The target was a glyoxalase/bleomycin resistance/dioxygenase family protein.

Target sequence: MATIQNITFACDEPVRLAEFWEAALGYGRPEFPEEFLREIDAAIERGELDPTAWAMLVPPDGRGPRLLFRRRPKTREAEVERLVGLGATVVETKSQRVAPVEETWTVMKDPEGNGFCVQ

Starting minibinder sequence: MSPNEAFFQRIYEKMLELGLPEEAEQFAEEVEEKRRRSGSGGKLELADIMEALYRFWERLKRR

Backbone model:
Amino acid sequence: MATIQNITFACDEPVRLAEFWEAALGYGRPEFPEEFLREIDAAIERGELDPTAWAMLVPPDGRGPRLLFRRRPKTREAEVERLVGLGATVVETKSQRVAPVEETWTVMKDPEGNGFCVQ
Amino acid sequence: MSPNEAFFQRIYEKMLELGLPEEAEQFAEEVEEKRRRSGSGGKLELADIMEALYRFWERLKRR
Repeated sequence: MATIQNITFACDEPVRLAEFWEAALGYGRPEFPEEFLREIDAAIERGELDPTAWAMLVPPDGRGPRLLFRRRPKTREAEVERLVGLGATVVETKSQRVAPVEETWTVMKDPEGNGFCVQ
Repeated sequence: MSPNEAFFQRIYEKMLELGLPEEAEQFAEEVEEKRRRSGSGGKLELADIMEALYRFWERLKRR
């Protein structure tokens, strides 16, 4: 018998969306041992961990799937589209193979015509 | 080393510090599997680390 263990949401604001579903479903926040909470807090203080980029909800009685909320990943293509919306222009997208690696980047110009790349 | 990789390593080291080497290895394997399956070019994602950490805790609570 198959069961669903996780349901994942790709979203812009994971914490806010999790707050909505927490209230709507009566789900709770995950608990962690204090030793790991201290590591999480320390990583936030060091700027290594962005607490707004994810959230998780767990069913209160352990019945049902966990809900995971992840900030939508930025891709080169998505960042290019965003920058065009801000007034940049696309010059070209280039690829170069230096075996075994292939690199792709987009050459752009800002609104004053200065060149830059998005990779 | 990316910030997510640094965080992952600290969590792994904390598990070893607590005397849980088999659990640490399972945690690391789960994170690496999700990285391999990800369309993010092999980058570690925070959500994958946190999910694996929660699953580690679930396993310990069952004991």

All structures described here were computed models, and all binding outcomes were predictions drawn from them, not measurements.

The first round changed binder Ile11 to Tyr and Tyr54 to Met, and the variant was predicted to bind far less tightly than the starting design. Ile11 had rested against target Phe36 and Glu39, while Tyr54 had spread across target Pro30, Phe32, Met56, Val58 and Arg66. The variant could not be placed reliably on the target, so its contacts offered no explanation. Both replacements were dropped.

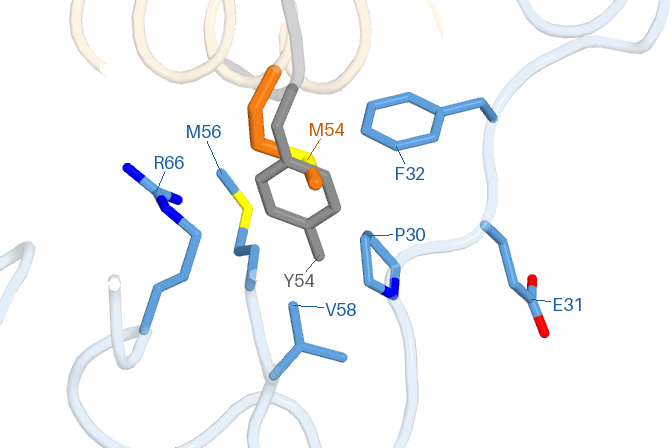
Binder Tyr54 to Met, with the old side chain in gray, the new one in orange, and target residues including Phe32, Met56 and Arg66 in blue. Each close-up shows one of several predicted models, with close polar atoms joined by dashes; the text follows the consensus of the predictions, so the two can differ.

In round two, binder Met15 to Ala with Met50 to Val was expected to weaken the complex greatly. Met15, on the first helix, had touched target Phe36, and Met50, on the third, had reached target Phe32, Ile40 and Trp54. Shortening both may have removed too much nonpolar contact, but no dependable pose emerged to show this. Neither was kept.

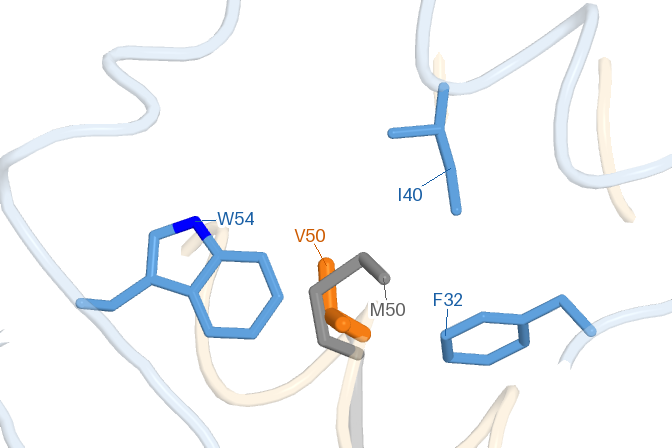
Binder Met50 to Val beside target Phe32, Ile40 and Trp54.

Round three combined binder Phe7 to Met, Lys14 to Glu, Leu18 to Lys and Leu53 to Phe, lowering predicted binding strength. Met7 lost the ring's contact with target Ala43, and Lys18 gave up target Phe36. Glu14 traded a salt bridge to target Glu39 for likely repulsion from target Glu35 and Glu39. Although Phe53 added a contact with target Pro33, the set was discarded, with no single cause isolated.

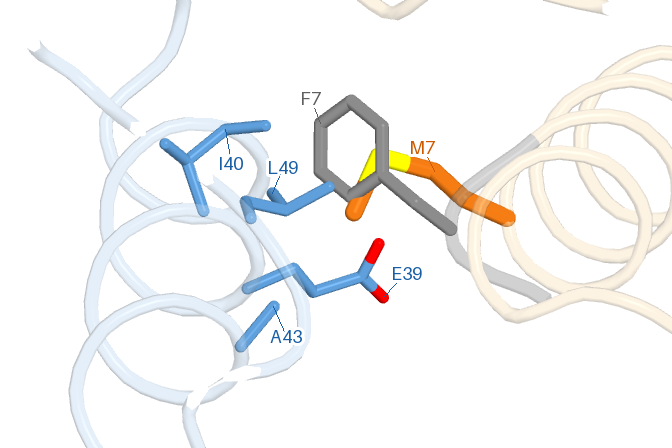
Binder Phe7 to Met near target Ile40, Ala43 and Leu49.

Taken alone in round four, binder Met50 to Ile was predicted to bind less tightly than the best design so far. Isoleucine held on to target Trp54 but lost Phe32 and Ile40. It is nonpolar like methionine, yet shorter and branched near the backbone, which suggested that this site needed reach and flexibility. Methionine stayed.

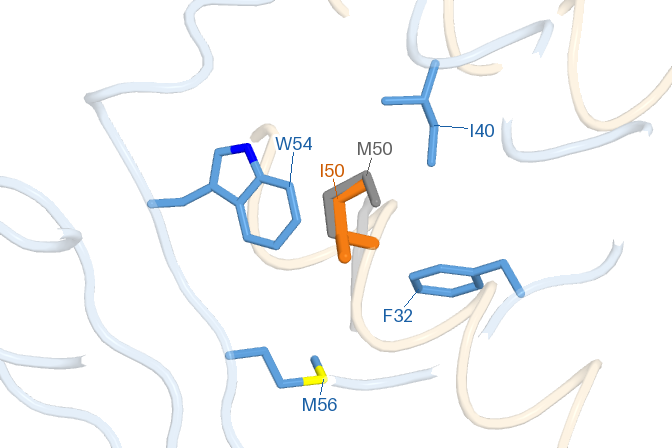
Binder Met50 to Ile among target Phe32, Ile40, Trp54 and Met56.

Round five made binder Arg10 to Val, Tyr54 to Ser, Arg55 to Val and Phe56 to Met, and a much weaker complex was expected. The old residues had supplied, respectively, a salt bridge to target Glu48, broad packing around target Phe32, a hydrogen bond to target Gln5 and contact with target Phe36. The model found no trustworthy arrangement, and all four replacements were abandoned.

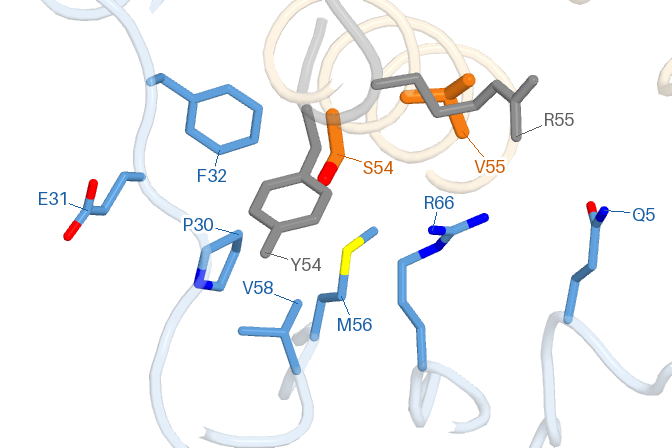
Binder Tyr54 to Ser and Arg55 to Val near target Gln5, Phe32, Met56 and Arg66.

In round six, binder Lys14 to Leu left predicted binding strength about the same. The salt bridge to target Glu39 disappeared, but leucine lay against target Glu35 and Phe36, and binder Arg10 picked up a bridge to target Glu39. These changes may have offset one another. The replacement was not adopted.

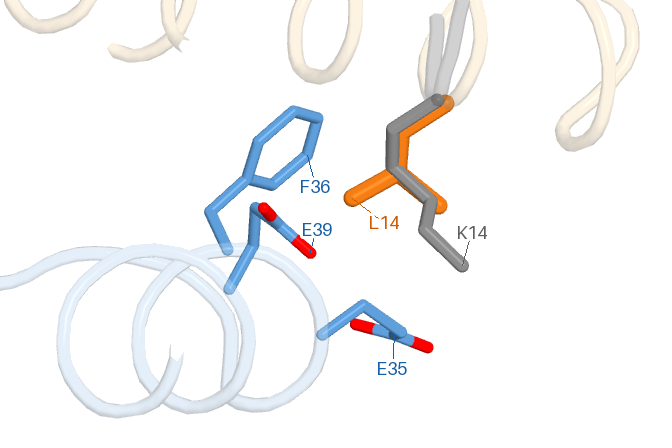
Binder Lys14 to Leu beside target Glu35, Phe36 and Glu39.

Round seven's variant, binder Asp48 to Trp, was predicted to bind about as tightly as the best design so far. Aspartate had formed a salt bridge with target Arg70, whereas tryptophan found no lasting partner. That bridge therefore seemed to contribute little, although Asp48 was retained.

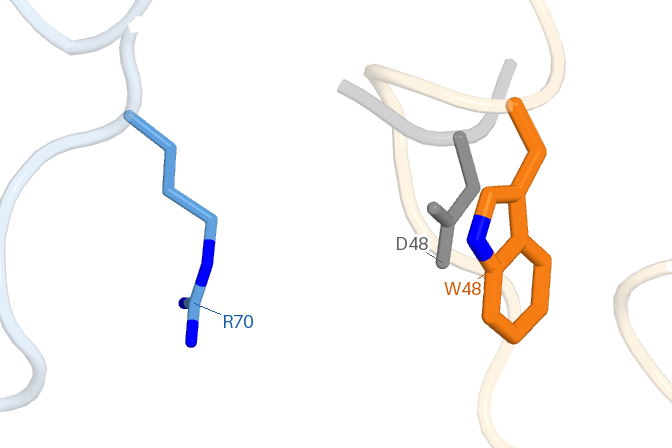
Binder Asp48 to Trp near target Arg70.

In round eight, binder Arg10 to Tyr with Glu51 to Gly was expected to weaken the complex severely. Arg10 had paired with target Glu48, while Glu51 had hydrogen-bonded to target Asn6 and touched Leu68. Glycine also tends to destabilize helices, but without a credible pose the cause remained uncertain. The pair was dropped.

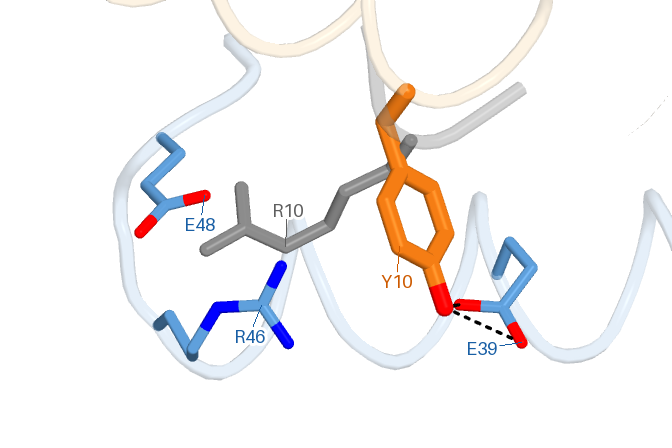
Binder Arg10 to Tyr near target Glu39, Arg46 and Glu48.

In round nine, binder Met50 to Trp rendered the design far less potent in predicted binding. Tryptophan still touched target Phe32, Ile40 and Trp54 and even added Leu49, so the contacts alone did not explain the result. Its bulky, rigid ring may have fitted poorly where methionine could bend. It was rejected.

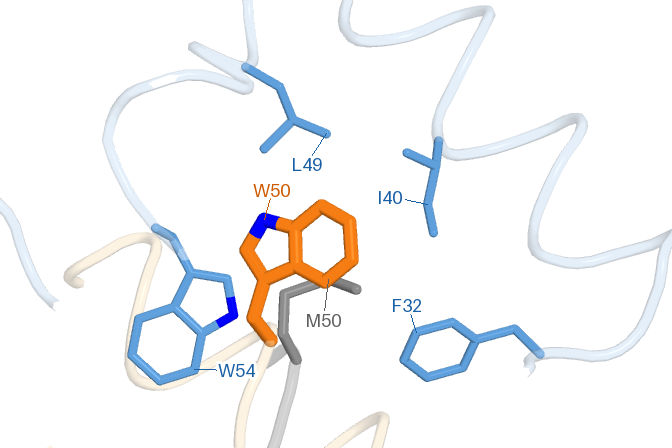
Binder Met50 to Trp among target Phe32, Ile40, Leu49 and Trp54.

Taken alone in round ten, binder Leu46 to Ala was predicted to bind more tightly than the best design so far. Alanine, early in the third helix, kept target Trp54 and lost Leu49. Meanwhile, binder Ala6 gained contact with target Glu48, and binder Ala47 with target Leu68. The smaller side chain perhaps let the helices settle closer to the target. Ala46 was carried forward.

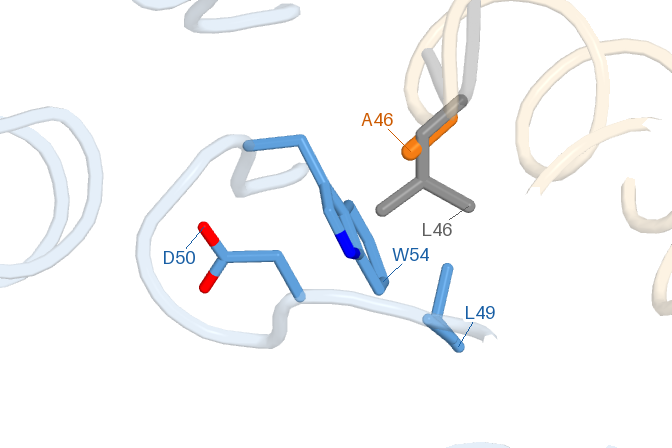
Binder Leu46 to Ala beside target Leu49, Asp50 and Trp54.

Round eleven paired binder Ala46 to Leu with Met50 to Val, which was expected to weaken the complex greatly. Leu46 regained target Leu49, while Val50 kept only target Trp54, as isoleucine had. Undoing the previous gain and shortening residue 50 probably both contributed, and neither replacement was kept.

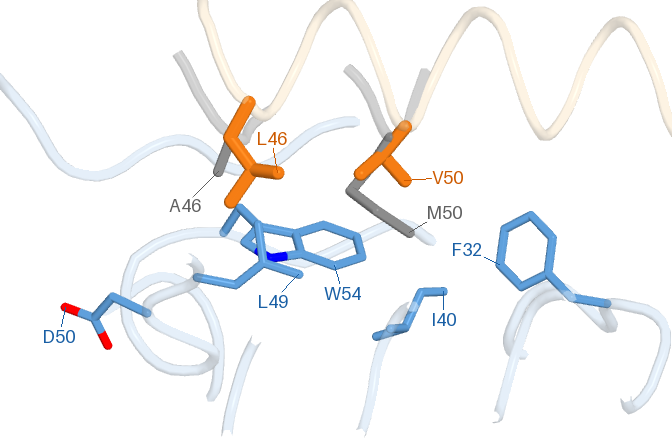
Binder Met50 to Val and Ala46 to Leu near target Phe32, Ile40, Leu49 and Trp54.

In round twelve, binder Phe7 to Met with Arg10 to Lys sharply reduced predicted binding strength. Lysine preserved the salt bridge to target Glu48, but Met7 lost target Ile40, and binder Ile11 lost target Glu39. Poorer packing along the first helix was a plausible cause, though the two effects could not be separated. Both replacements were discarded.

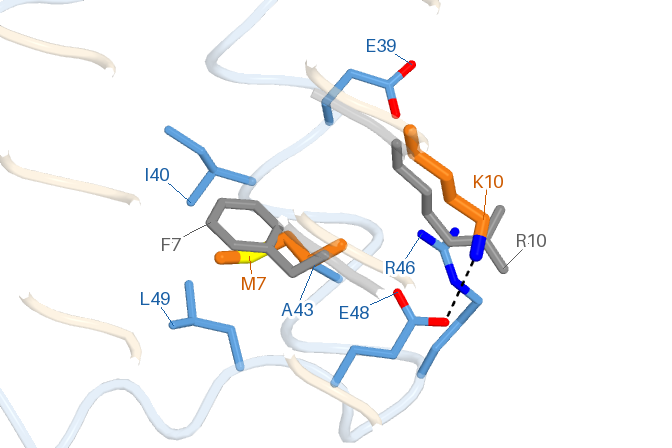
Binder Phe7 to Met and Arg10 to Lys near target Ile40, Ala43, Arg46, Glu48 and Leu49.

Round thirteen's variant, binder Glu45 to Gln, was predicted to bind about as tightly as the best design so far. This loop residue only grazed target Arg70 in either form, which probably explained why its charge mattered little. The design stayed as it was.

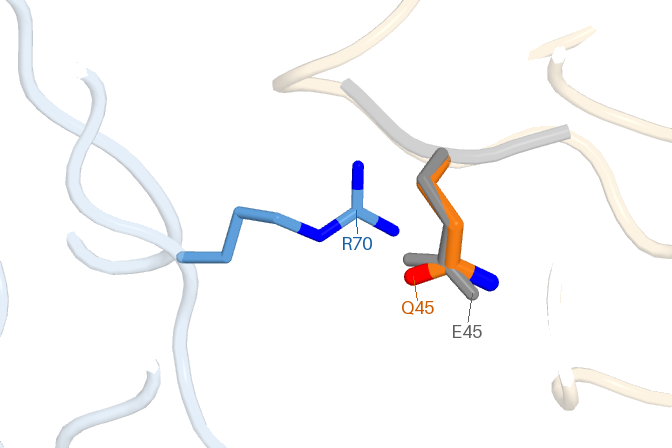
Binder Glu45 to Gln near target Arg70.

Round fourteen revisited binder Lys14 to Leu, now alongside Ala46, and the strength of the complex was expected to remain about the same. Leucine again exchanged the bridge to target Glu39 for contact with Glu35 while keeping Phe36, apparently an even trade. It was not taken up.

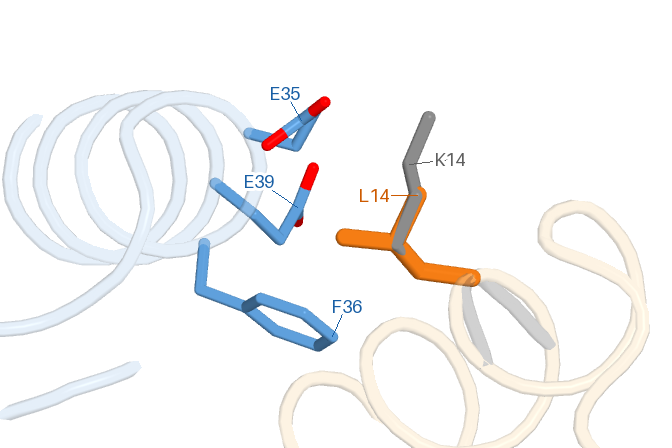
Binder Lys14 to Leu near target Glu35, Phe36 and Glu39, with the old binder overlaid on the new pose.

Round fifteen combined binder Ala6 to Lys, Lys14 to Leu, Glu45 to Gln and Glu51 to Thr, making predicted binding neither clearly stronger nor weaker. Lys6 kept contact with target Glu48, Leu14 behaved as before, and Gln45 leaned on target Arg70. Thr51 only brushed the target, giving up a hydrogen bond to its Asn6 and a salt bridge to its Arg66. Those polar links seemed either dispensable or compensated. The set was not carried forward.

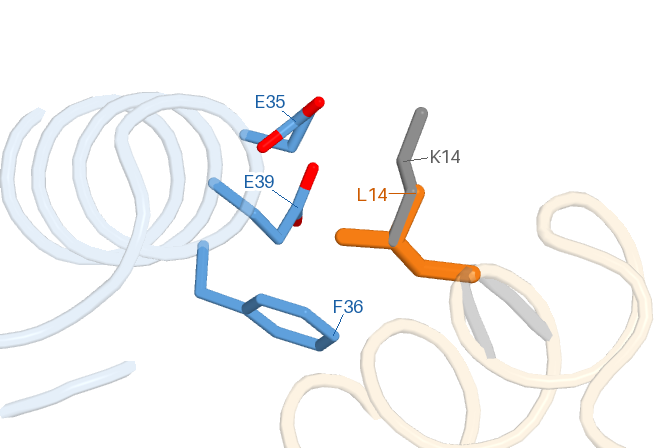
Binder Lys14 to Leu beside target Glu35, Phe36 and Glu39, with the earlier binder superimposed on the new pose.

In round sixteen, the variant with binder Phe7 to Ile and Asp48 to Glu was predicted to bind less tightly than the best design so far. The new glutamate maintained the bridge to target Arg70. Ile7 touched target Glu39 and Ala43 but no longer reached the nonpolar Ile40 and Leu49, making loss of the ring the likelier cause. Both were dropped.

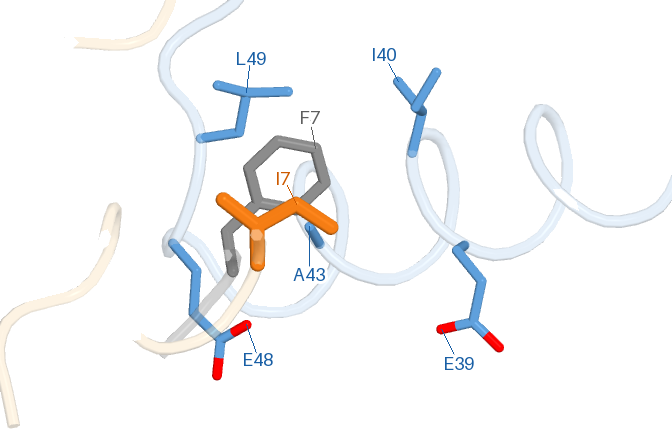
Binder Phe7 to Ile near target Glu39, Ile40, Ala43 and Leu49.

In round seventeen, binder Ala47 to Leu with Arg55 to Asp was expected to strengthen the complex. Leu47 kept target Leu68 and Arg70 and extended to Trp54. Arg55 had placed a positive charge near target Arg66, whereas Asp55 formed a salt bridge with it, as binder Glu58 lost its own. Fuller packing and better charge pairing could each have helped, and both replacements were carried forward.

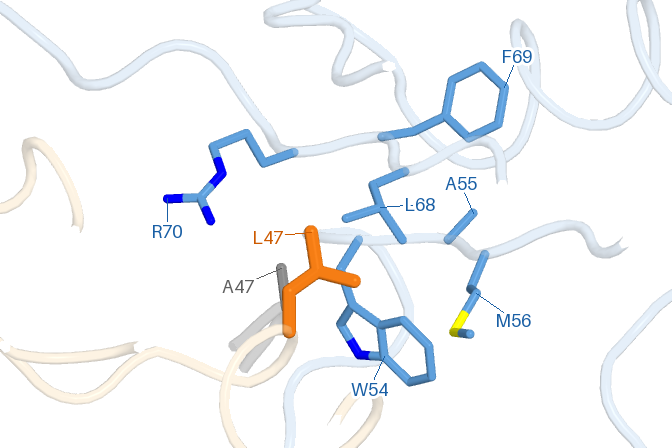
Binder Ala47 to Leu beside target Trp54, Leu68 and Arg70.

Round eighteen combined binder Ala6 to Lys, Lys14 to Leu, Glu45 to Gln and Glu51 to Val, rendering the design more potent in predicted binding. Lys6 stayed against target Glu48, Leu14 met target Glu35 and Phe36, and Gln45 lost a recently formed bridge to target Arg70. Val51 shed the polar links to target Asn6 and Arg66 but held Leu68, which threonine had only skimmed. A nonpolar side chain may have suited that spot, although positions 47 and 55 had also changed since round fifteen, so valine's effect was not isolated. All four were kept.

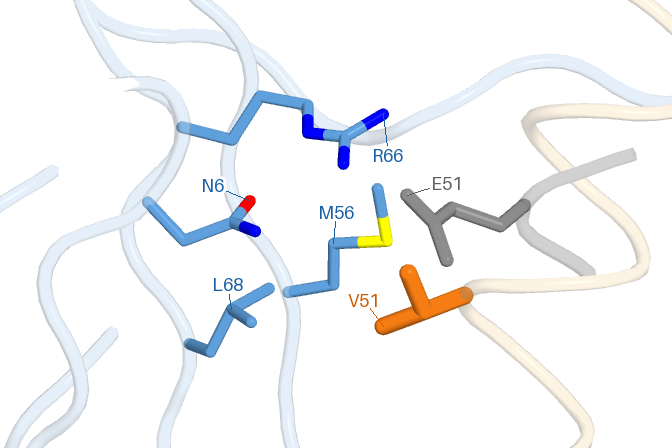
Binder Glu51 to Val near target Asn6, Met56, Arg66 and Leu68.

Taken alone in round nineteen, binder Met50 to Trp was predicted to bind far less tightly than the best design so far. The ring again added target Leu49 to methionine's contacts, but binder Ala46 lost target Trp54, consistent with extra bulk disturbing the neighboring fit. Methionine was retained.

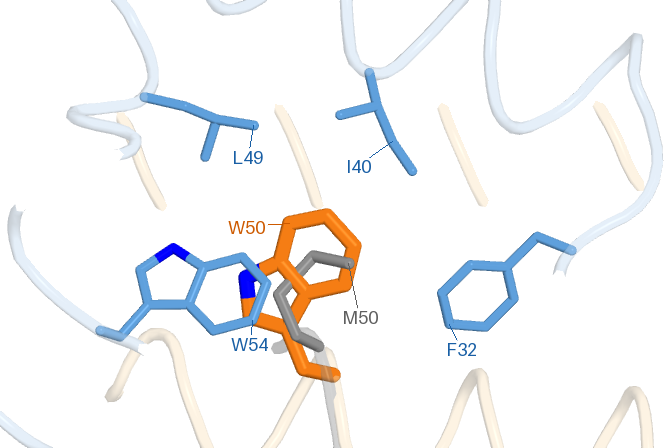
Binder Met50 to Trp beside target Phe32, Ile40, Leu49 and Trp54.

The best design overall came from round eighteen. It had a confidently modeled interface and was predicted to bind far better than the start, carrying Ala6 to Lys, Lys14 to Leu, Glu45 to Gln, Leu46 to Ala, Ala47 to Leu, Glu51 to Val and Arg55 to Asp.

Final sequence: MSPNEKFFQRIYELMLELGLPEEAEQFAEEVEEKRRRSGSGGKLQALDIMVALYDFWERLKRR

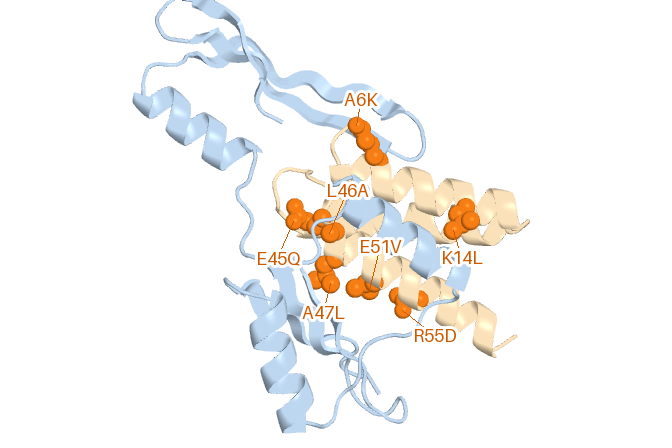
The whole final complex, with the target in pale blue, the binder in pale orange and the side chains that differ from the start as orange spheres.

Overall, the predictions favored a closely fitted nonpolar face built from the binder's first and third helices. The clearest preferences were for long, flexible Met50 against target Phe32, Ile40 and Trp54, and for small Ala46 beside target Trp54. Aromatic rings also appeared to suit binder position 7, against target Ile40, Ala43 and Leu49, and position 54, across the patch around target Phe32 and Met56, although neither was changed alone. Binder Ile11, Leu14, Met15, Leu18, Leu53 and Phe56 surrounded target Phe36, while nonpolar Leu47 and Val51, each favored as part of a group, covered target Leu68.

Around this core, the favored designs paired binder Arg10 with target Glu48 and binder Asp55 with target Arg66, whereas the salt bridges from binder positions 14 and 48 seemed optional. The predictions argued against shorter, branched or much bulkier side chains at position 50 and, less certainly, against removing the rings at 7 and 54 or placing a negative charge at 14, near target Glu35 and Glu39.